User: The target is a flavodoxin domain-containing protein from Actinomycetes.

Target sequence: MNSTIVTTSRSPHGNTRKIADVIATELGAQIHAPGPEAATAVAAADLVGFGSGIYWMNFRRSLREFVASLPAGEGKDAFFFATSGFPQPPVLARYMDGMQQALEAKGFRVVGGFHCRGLDTMGPFGLIGGVNKSSPTASDLESAKAFAQHLAS

Starting binder: MIEVASIREVGDLILVEVRIRRKGEPRPVSRYLILFVDNLRSPFYFPDRRAAARFIALDRRLRA

Predicted complex (target, then binder):
């Protein structure tokens, strides 16, 4: 199975990149930033992942625009992943379903999503007790691994 | 818009069904979140109940 991950997070400070790295290792996938090389890799892949931090209660605009620009997905399996603070379940579901709609509109089949708490999304939330201020926890990385293993199964 | 349709505990997992009314669509769709009772672990999202159930089964096996 040929797998590709497209993510906007290239920063060493990015929790999204750390999550992407774990998933990529489990799937044997390459990671690309949005752009022409990523579009080529998506076209060649059997499974494609899309990830970013959440900004203004949505995936990054550059990722959303990249998805909208893709050619027909031809029923390929797609997943997504996000990092953000502690959104309430309906809010979390809203932007994740928004990404599912975008991918389905391009002809992909969405198979799941993963949401990790993290600092990629900077808000007014130096929040007590709920926000991982420096990096994903070991538990978060184990969850990302389990998610990836589920996708491969 | 968006409403929680059901909440069910399965061990330390919480399966949440959310109904979402998409713009221009007459019927809402159901989406599934997997949360955790301890509220410290990261949630998962699944497009249908079968996918969520498969993930729950996998998670319980790994933690057994």
């Amino acid at each position: 199975m040929n797998s590709t991950i497209v993510t906007t997070s290239r920063s060493p400070h990015g929790n999204t990149r750390k999550i992407a790295d774990v998933i990529a290792t489990e799937l044997g996938a390459q990671i690309h930033a949005p752009g022409p090389e990523a579009a080529t890799a998506v076209a060649a892949a059997d499974l494609v992942g899309f990830g970013s931090g959440i900004y203004w209660m949505n995936f990054r605009r550059s990722l959303r625009e990249f998805v909208a620009s893709l050619p027909a997905g031809e029923g390929k399996d797609a997943f997504f992943f996000a990092t953000s603070g502690f959104p309430q379940p309906p809010v979390l579901a809203r932007y994740m379903d928004g990404m599912q709609q975008a991918l389905e509109a391009k002809g992909f089949r969405v198979v799941g999503g993963f949401h990790c708490r993290g600092l990629d999304t900077m808000g007014p939330f130096g929040l007590i007790g709920g926000v991982n201020k420096s990096s994903p926890t070991a538990s978060d990385l184990e969850s990302a691994k389990a998610f990836a293993q589920h996708l491969a199964s | 818009m968006i409403e929680v349709a059901s909440i069910r505990e399965v061990g330390d997992l919480i399966l949440v069904e959310v109904r979402i009314r998409r713009k221009g669509e007459p019927r809402p769709v159901s989406r599934y979140l997997i949360l955790f009772v301890d509220n410290l672990r990261s949630p998962f999202y699944f497009p249908d109940r079968r996918a969520a159930a498969r993930f729950i089964a996998l998670d319980r096996r790994l933690r057994a």

Reply: All structures and binding effects here come from computed models of the complex, not from measurements.

User: Binder L33, on strand 3, rests against the target's P89 and L92. Does L33R strengthen the binder's hold?

Reply: No, predicted binding gets weaker. The mutant has no reliable placement, so its contacts are unknown. A charged arginine probably suits this nonpolar patch less well than leucine does.

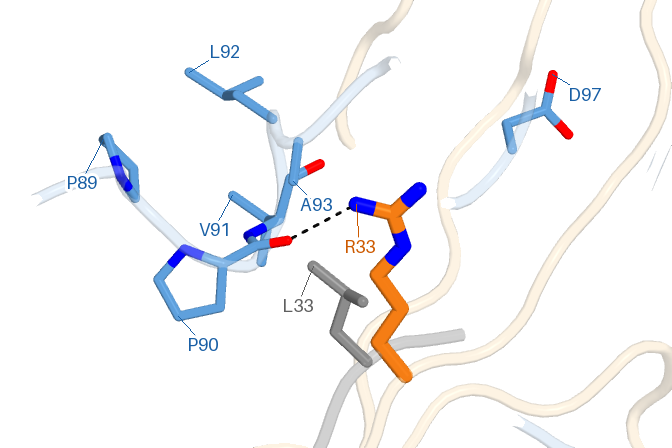
L33R near target P89, L92 and A93, with the old side chain gray, the new one orange and target residues blue. These views use one predicted model apiece and draw its polar contacts as dashes; the text goes by what most predictions agree on, which may be fewer bonds.

User: I'm curious whether R22L, L40E, S42V and R54S together bind the target more firmly than the running best.

Reply: Binder R22 forms salt bridges with target D97 and E104, and L40's backbone hydrogen-bonds to target R117. Binder S42 bonds to target H115 and D140, while R54 grazes target H150. The mutant is predicted to bind less firmly. Its pose is uncertain; lost polar contacts may matter, but no single replacement can be blamed.

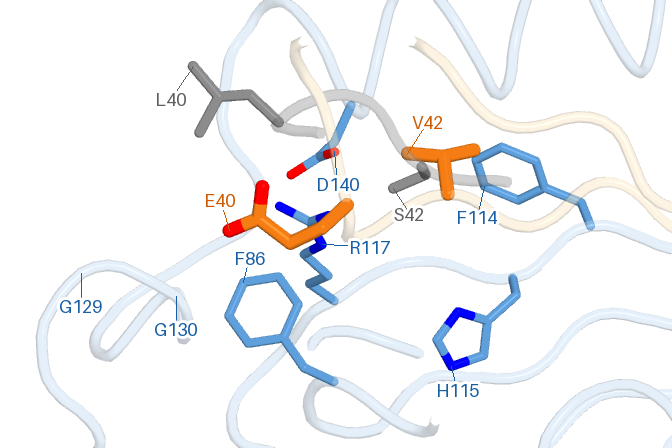
L40E and S42V laid onto the earlier pose, near target F114, H115, R117 and D140.

User: F55, on the binder's helix, lies against target H150. Should F55Q be avoided?

Reply: Yes, predicted binding drops. No dependable pose emerges, but flexible, polar glutamine is plausibly a poor substitute for a flat ring against histidine.

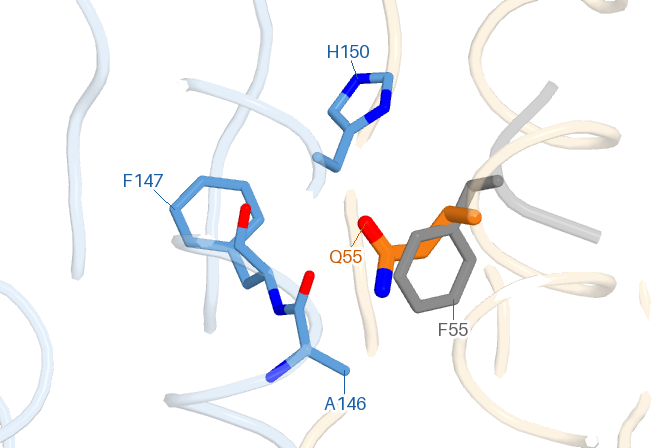
F55Q beside target A146, F147 and H150.

User: Binder R22 pairs with target D97 and E104, and binder A51 brushes target H150. R22K with A51P: good idea or bad idea?

Reply: Neither, really. Modelled binding holds steady, though the pose shifts. K22 keeps the salt bridge to target D97 and hydrogen-bonds to target Q101, while P51 makes no lasting contact. Keeping the positive charge may be enough here.

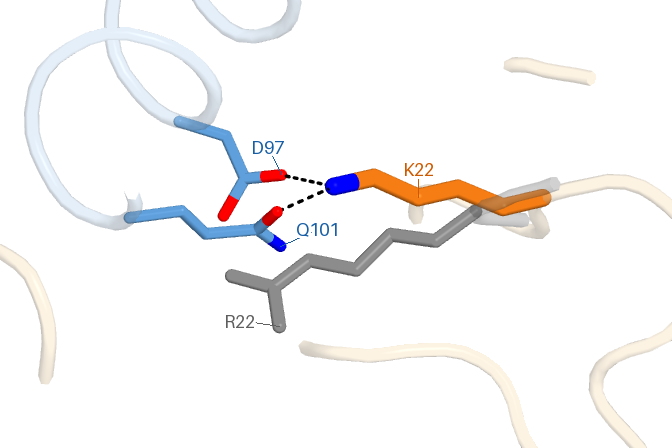
R22K near target D97 and Q101, with the old binder laid onto the new pose.

User: Does combining R22H, Y45Q, F46W and R54L strengthen the hold?

Reply: On binder strand 4, Y45 nestles against target F80, M96 and G113, and F46 meets target G112 and H150. Binder R22 supplies salt bridges, while R54 hardly reaches the target. With these replacements, predicted binding gets weaker. The pose is unresolved; losing the tyrosine's packing is one possible cause among several.

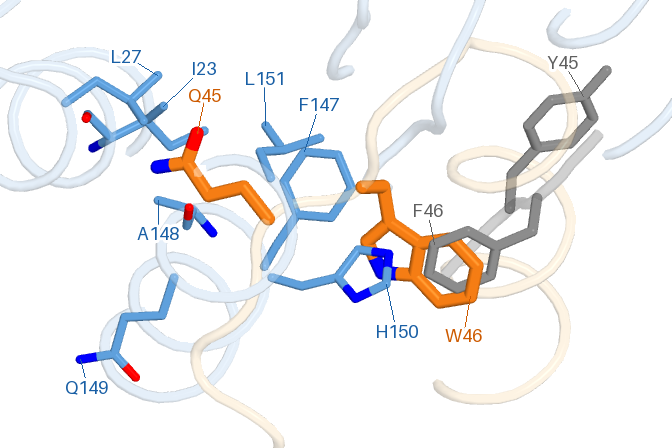
Y45Q and F46W laid onto the earlier pose, with target F147, Q149 and H150.

User: Binder Y45 also hydrogen-bonds to target Q100, whereas R54 only skims target H150 and S153. I wonder whether Y45K with R54N holds the target more firmly.

Reply: No, less firmly in the prediction, and without a trustworthy pose. Lysine would put a charge against the target's nonpolar F80 and M96, a likely cost, although R54N could contribute.

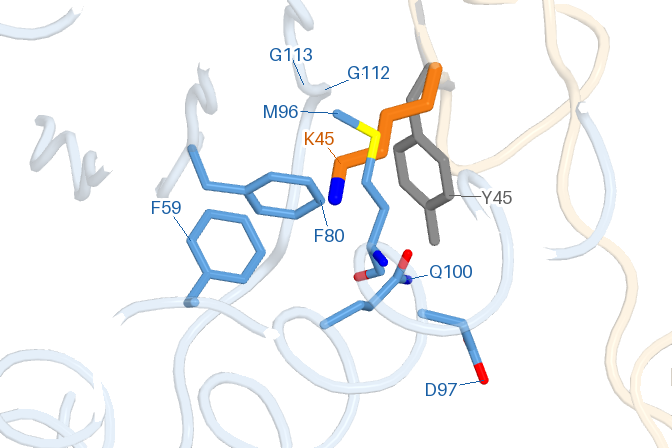
Y45K laid onto the earlier pose, near target F80, M96, Q100 and G113.

User: Binder S42 bonds to target H115 and D140, and binder F44 sits against target F114, S143 and F147. Should S42A with F44H be avoided?

Reply: Yes, binding is expected to drop. The new contacts cannot be read reliably. Alanine removes a hydrogen-bonding hydroxyl and histidine brings polarity to an aromatic patch, so either could be responsible.

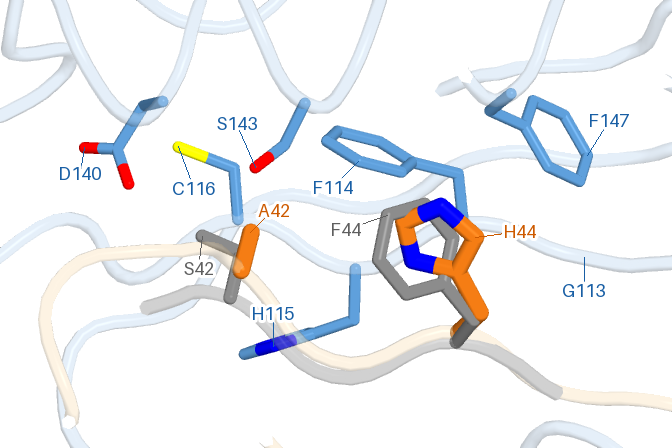
S42A and F44H near target F114, H115, D140 and F147.

User: V4R, R31Q, L40F and F55Y: good idea or bad idea for binding?

Reply: Binder R31 forms a salt bridge with target D97 and a hydrogen bond with Q100. Binder V4 grazes target P90, L40's backbone bonds to target R117, and F55 leans on target H150. Bad idea, as modelled: binding drops. No clear pose results. Losing the charge at 31 may hurt, but its effect is not isolated.

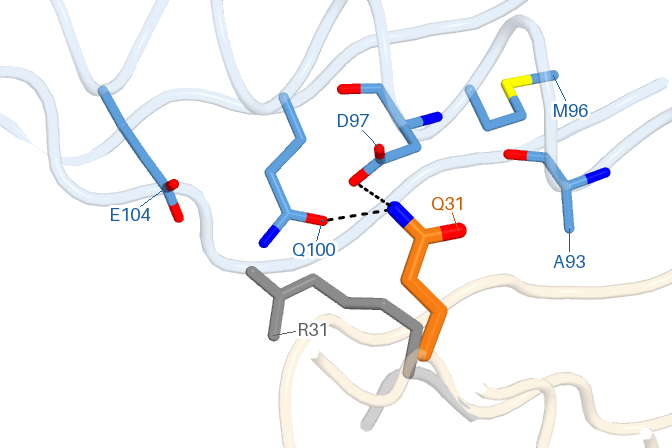
R31Q near target D97, Q100 and E104.

User: Binder F46 touches target G112 and H150. Does F46T strengthen binding?

Reply: No, predicted binding stays roughly where it is. T46 has no persistent target contact, while binder F55 gains contact with target F147, perhaps compensating. The starting design remains the running best.

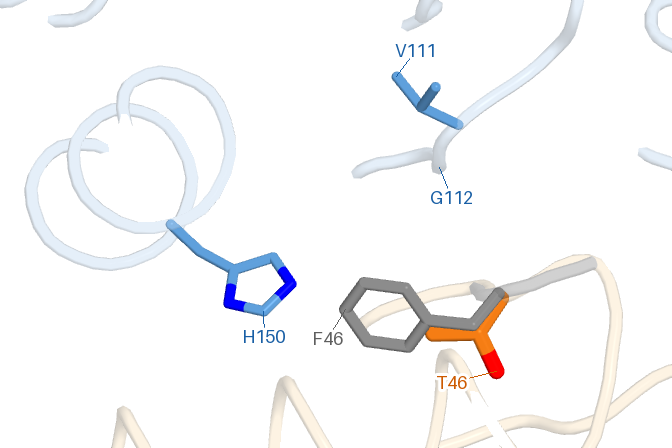
F46T near target V111, G112 and H150.

User: L58, on the binder's helix, also meets target H150. I'm curious whether L58F leaves the target more firmly bound.

Reply: Yes, far more firmly by prediction, and this mutant becomes the running best. F58 lies against both Q149 and H150 of the target. The broader ring probably covers this part of the target's helix more fully than leucine can.

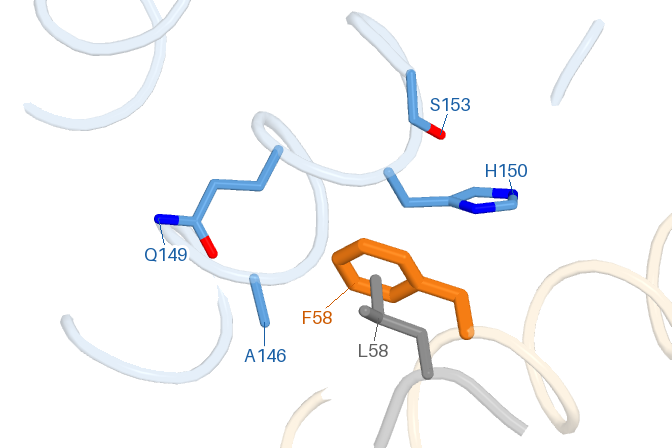
L58F beside target A146, Q149, H150 and S153.

User: Binder R31 engages target D97 and Q100, and binder S42 contacts target F114, H115 and D140. Should R31S with S42H be avoided?

Reply: Yes, computed binding drops sharply. S31 loses steady contact with the target. H42 actually touches more of it, hydrogen-bonding to target D140 and S143. The lost salt bridge may outweigh those additions, or histidine may fit awkwardly; this pair cannot separate the two.

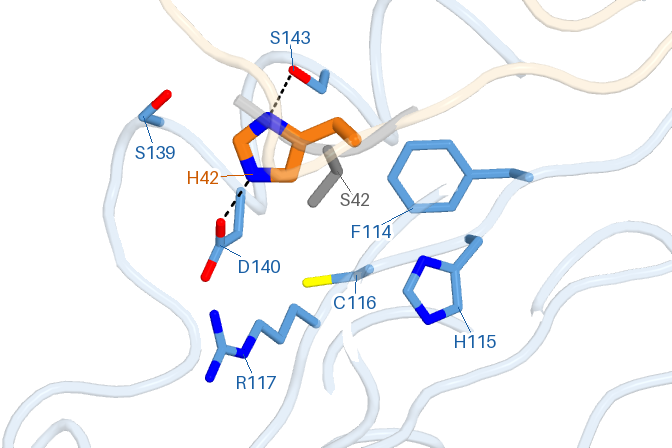
S42H among target F114, C116, S139, D140 and S143.

User: Binder L35 brushes target P89, while binder P43 rests on target L92 and H115 and pairs with the latter's backbone. L35Y plus P43A: good idea or bad?

Reply: Good idea: predicted affinity rises greatly, and both join L58F in the running best. Y35 only skims target P87, P89 and L92. A43 keeps the backbone bond but gives up proline's packing. Elsewhere, binder F36 gains contact with target S143 and A146, and binder N39 bonds to the backbone of target S139. Removing a rigid proline may let strand 4 settle better, though neither replacement can take sole credit.

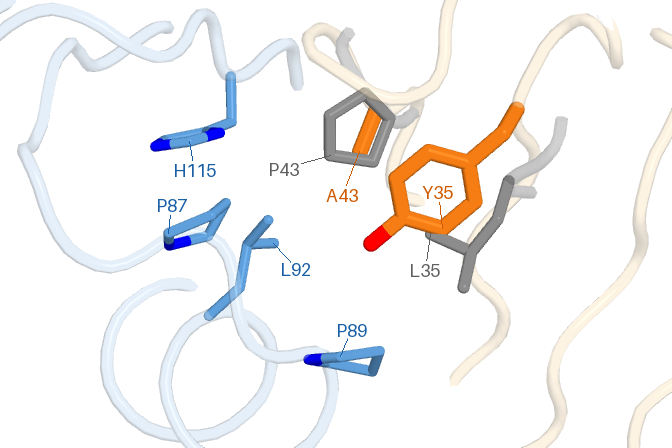
P43A and L35Y near target P87, P89, L92 and H115.

User: So binder F36 now meets target S143 and A146, and A43 pairs with target H115. Does F36I with A43N strengthen the hold?

Reply: No, modelled binding stays about level, so neither is kept. N43 retains the backbone pairing and adds a hydrogen bond to target H115, but I36 scarcely reaches target S143, and binder N39 loses bonds. Gains and losses may cancel.

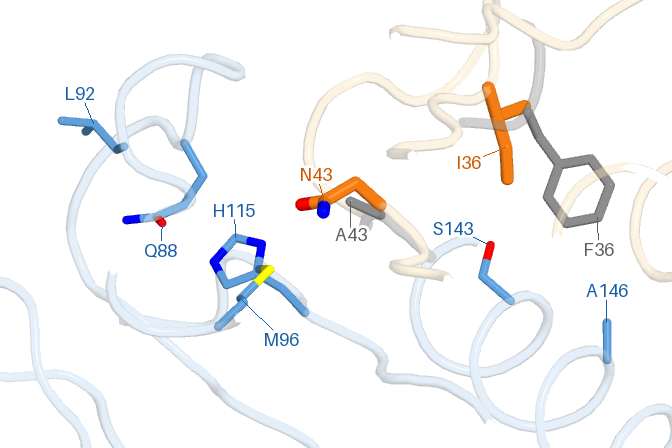
A43N and F36I near target L92, H115, S143 and A146.

User: I'd like to know whether I2T, V10I, R21L and L62R bind the target more firmly than the running best.

Reply: Binder I2, on strand 1, lies against target P90 and R94. Binder V10 and R21 have no stable target contact, and L62 grazes target Q149. The mutant is predicted to bind more firmly, and all four replacements carry forward. T2 still touches target P90 and now hydrogen-bonds to R94. L21 and R62 merely brush target R94 and A146, respectively, and I10 stays clear. The new bond is a plausible contributor, though it is not tested alone.

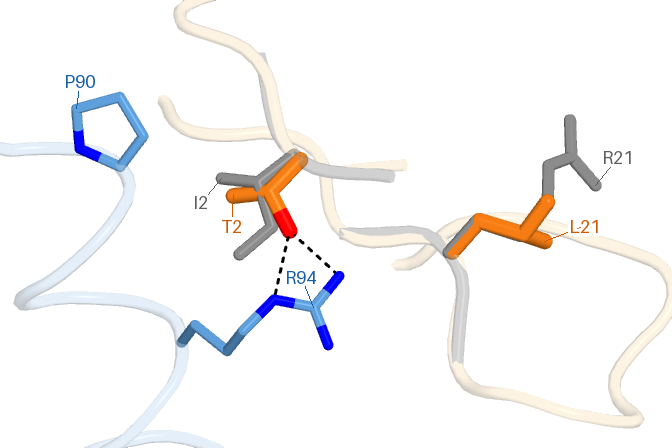
I2T and R21L near target P90 and R94.

User: Binder S42 currently touches target F114 and bonds to D140. Should S42T be avoided?

Reply: Not necessarily; it's predicted to be neutral, and serine stays. T42 adds packing against target C116, D140 and S143, and its hydrogen bond moves to S143. Binder F36 and N39 lose some contacts, possibly offsetting that.

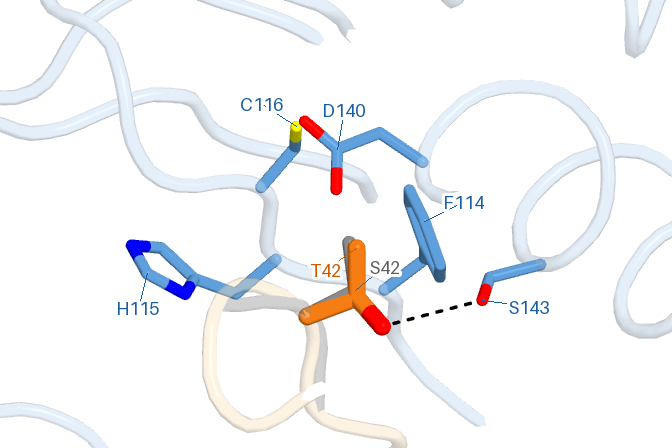
S42T among target F114, C116, D140 and S143.

User: Binder T2 touches target P90 and bonds to R94. T2S: good idea or bad idea?

Reply: Neither, really. Computed binding holds steady, and threonine stays. S2 still meets target P90 and bonds to its backbone instead of to R94, suggesting that either small hydroxyl side chain serves.

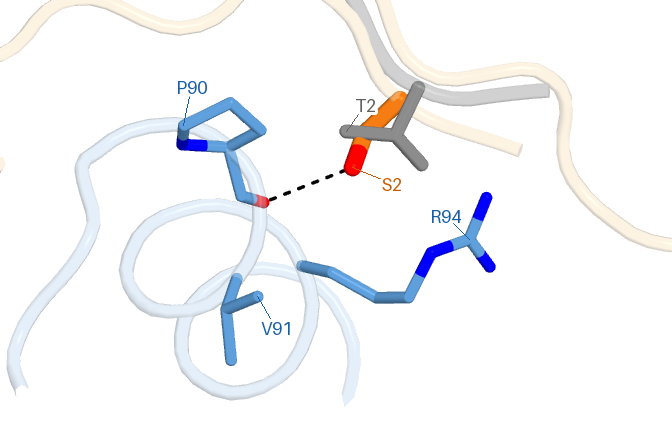
T2S near target P90, V91 and R94.

User: Binder loop residue N39 hydrogen-bonds to target S139, D140 and S143, and binder F55 rests on target H150. Does N39R with F55T strengthen binding?

Reply: No, predicted binding gets much weaker. R39 keeps only the bond to target S143, T55 trades packing for a hydrogen bond to target H150, and binder F36 loses its packing. Arginine may be too long for this polar network, and losing the ring at 55 may also cost, as F55Q suggests.

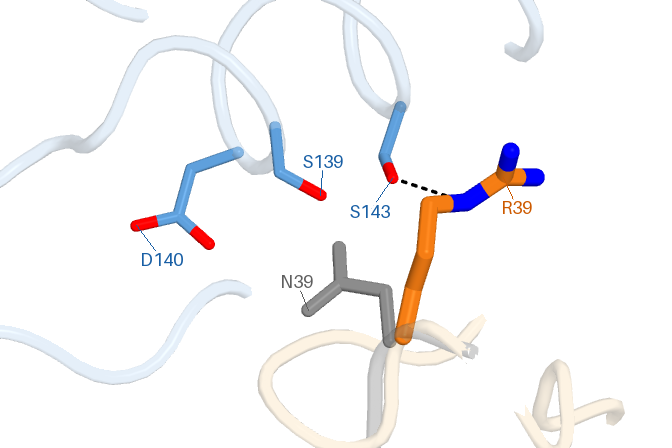
N39R beside target S139, D140 and S143.

User: Binder F58 covers target Q149 and H150. I'm curious whether F58I holds the target more firmly.

Reply: No, less firmly, according to the prediction. I58 only grazes target H150 and S153. Phenylalanine outperforms both leucine and isoleucine here, so the ring's reach and flat face probably matter beyond simple hydrophobicity.

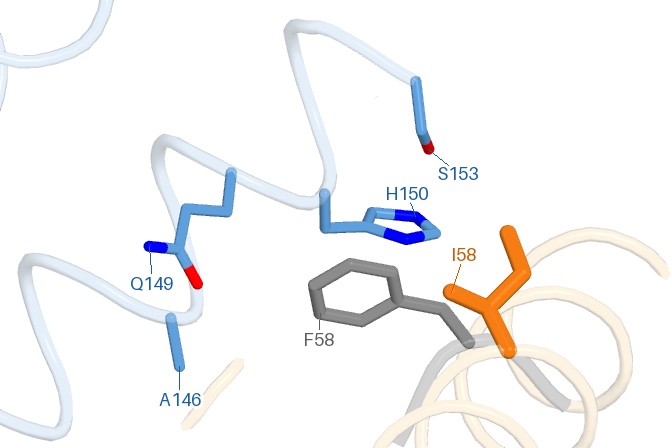
F58I beside target Q149, H150 and S153.

User: Which design is best overall, and what does this target want from a binder?

Reply: The best carries I2T, V10I, R21L, L35Y, P43A, L58F and L62R, and is predicted to bind far better than the start.

Its sequence: MTEVASIREIGDLILVEVRILRKGEPRPVSRYLIYFVDNLRSAFYFPDRRAAARFIAFDRRRRA

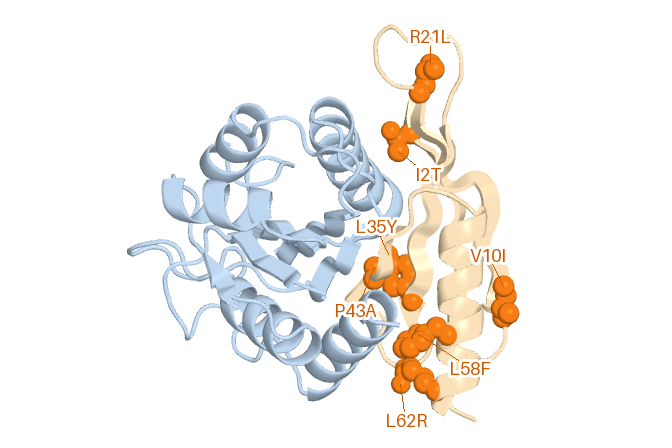
The final complex, with the target pale blue, the binder pale orange and side chains that differ from the start as orange spheres.

The predictions favor a binder whose strand 4 pairs with the target's backbone at G113 and H115, through binder Y45 and A43. Aromatic side chains carry much of the packing: binder F44 against target F114 and F147, Y45 against target F80 and M96, F55 against target H150, and F58 against target Q149 and H150. Single replacements give the clearest support to the rings at 55 and 58, and to nonpolar L33 against target P89 and L92.

Around these, the predictions favor positive side chains at binder 22 and 31 facing target D97, and compact hydrogen-bonding ones at 39 and 42 near target D140, though that evidence comes mostly from combined replacements. Binder position 2 accepts threonine or serine, and 46 can do without its ring. Alanine at 43 together with tyrosine at 35 is preferred over proline with leucine.

The predictions argue against arginine at binder 33, glutamine at 55 and smaller aliphatic side chains at 58. More tentatively, they discourage replacing F44 or Y45 with more polar residues, removing the charge at 31, or putting bulky side chains at 39 and 42.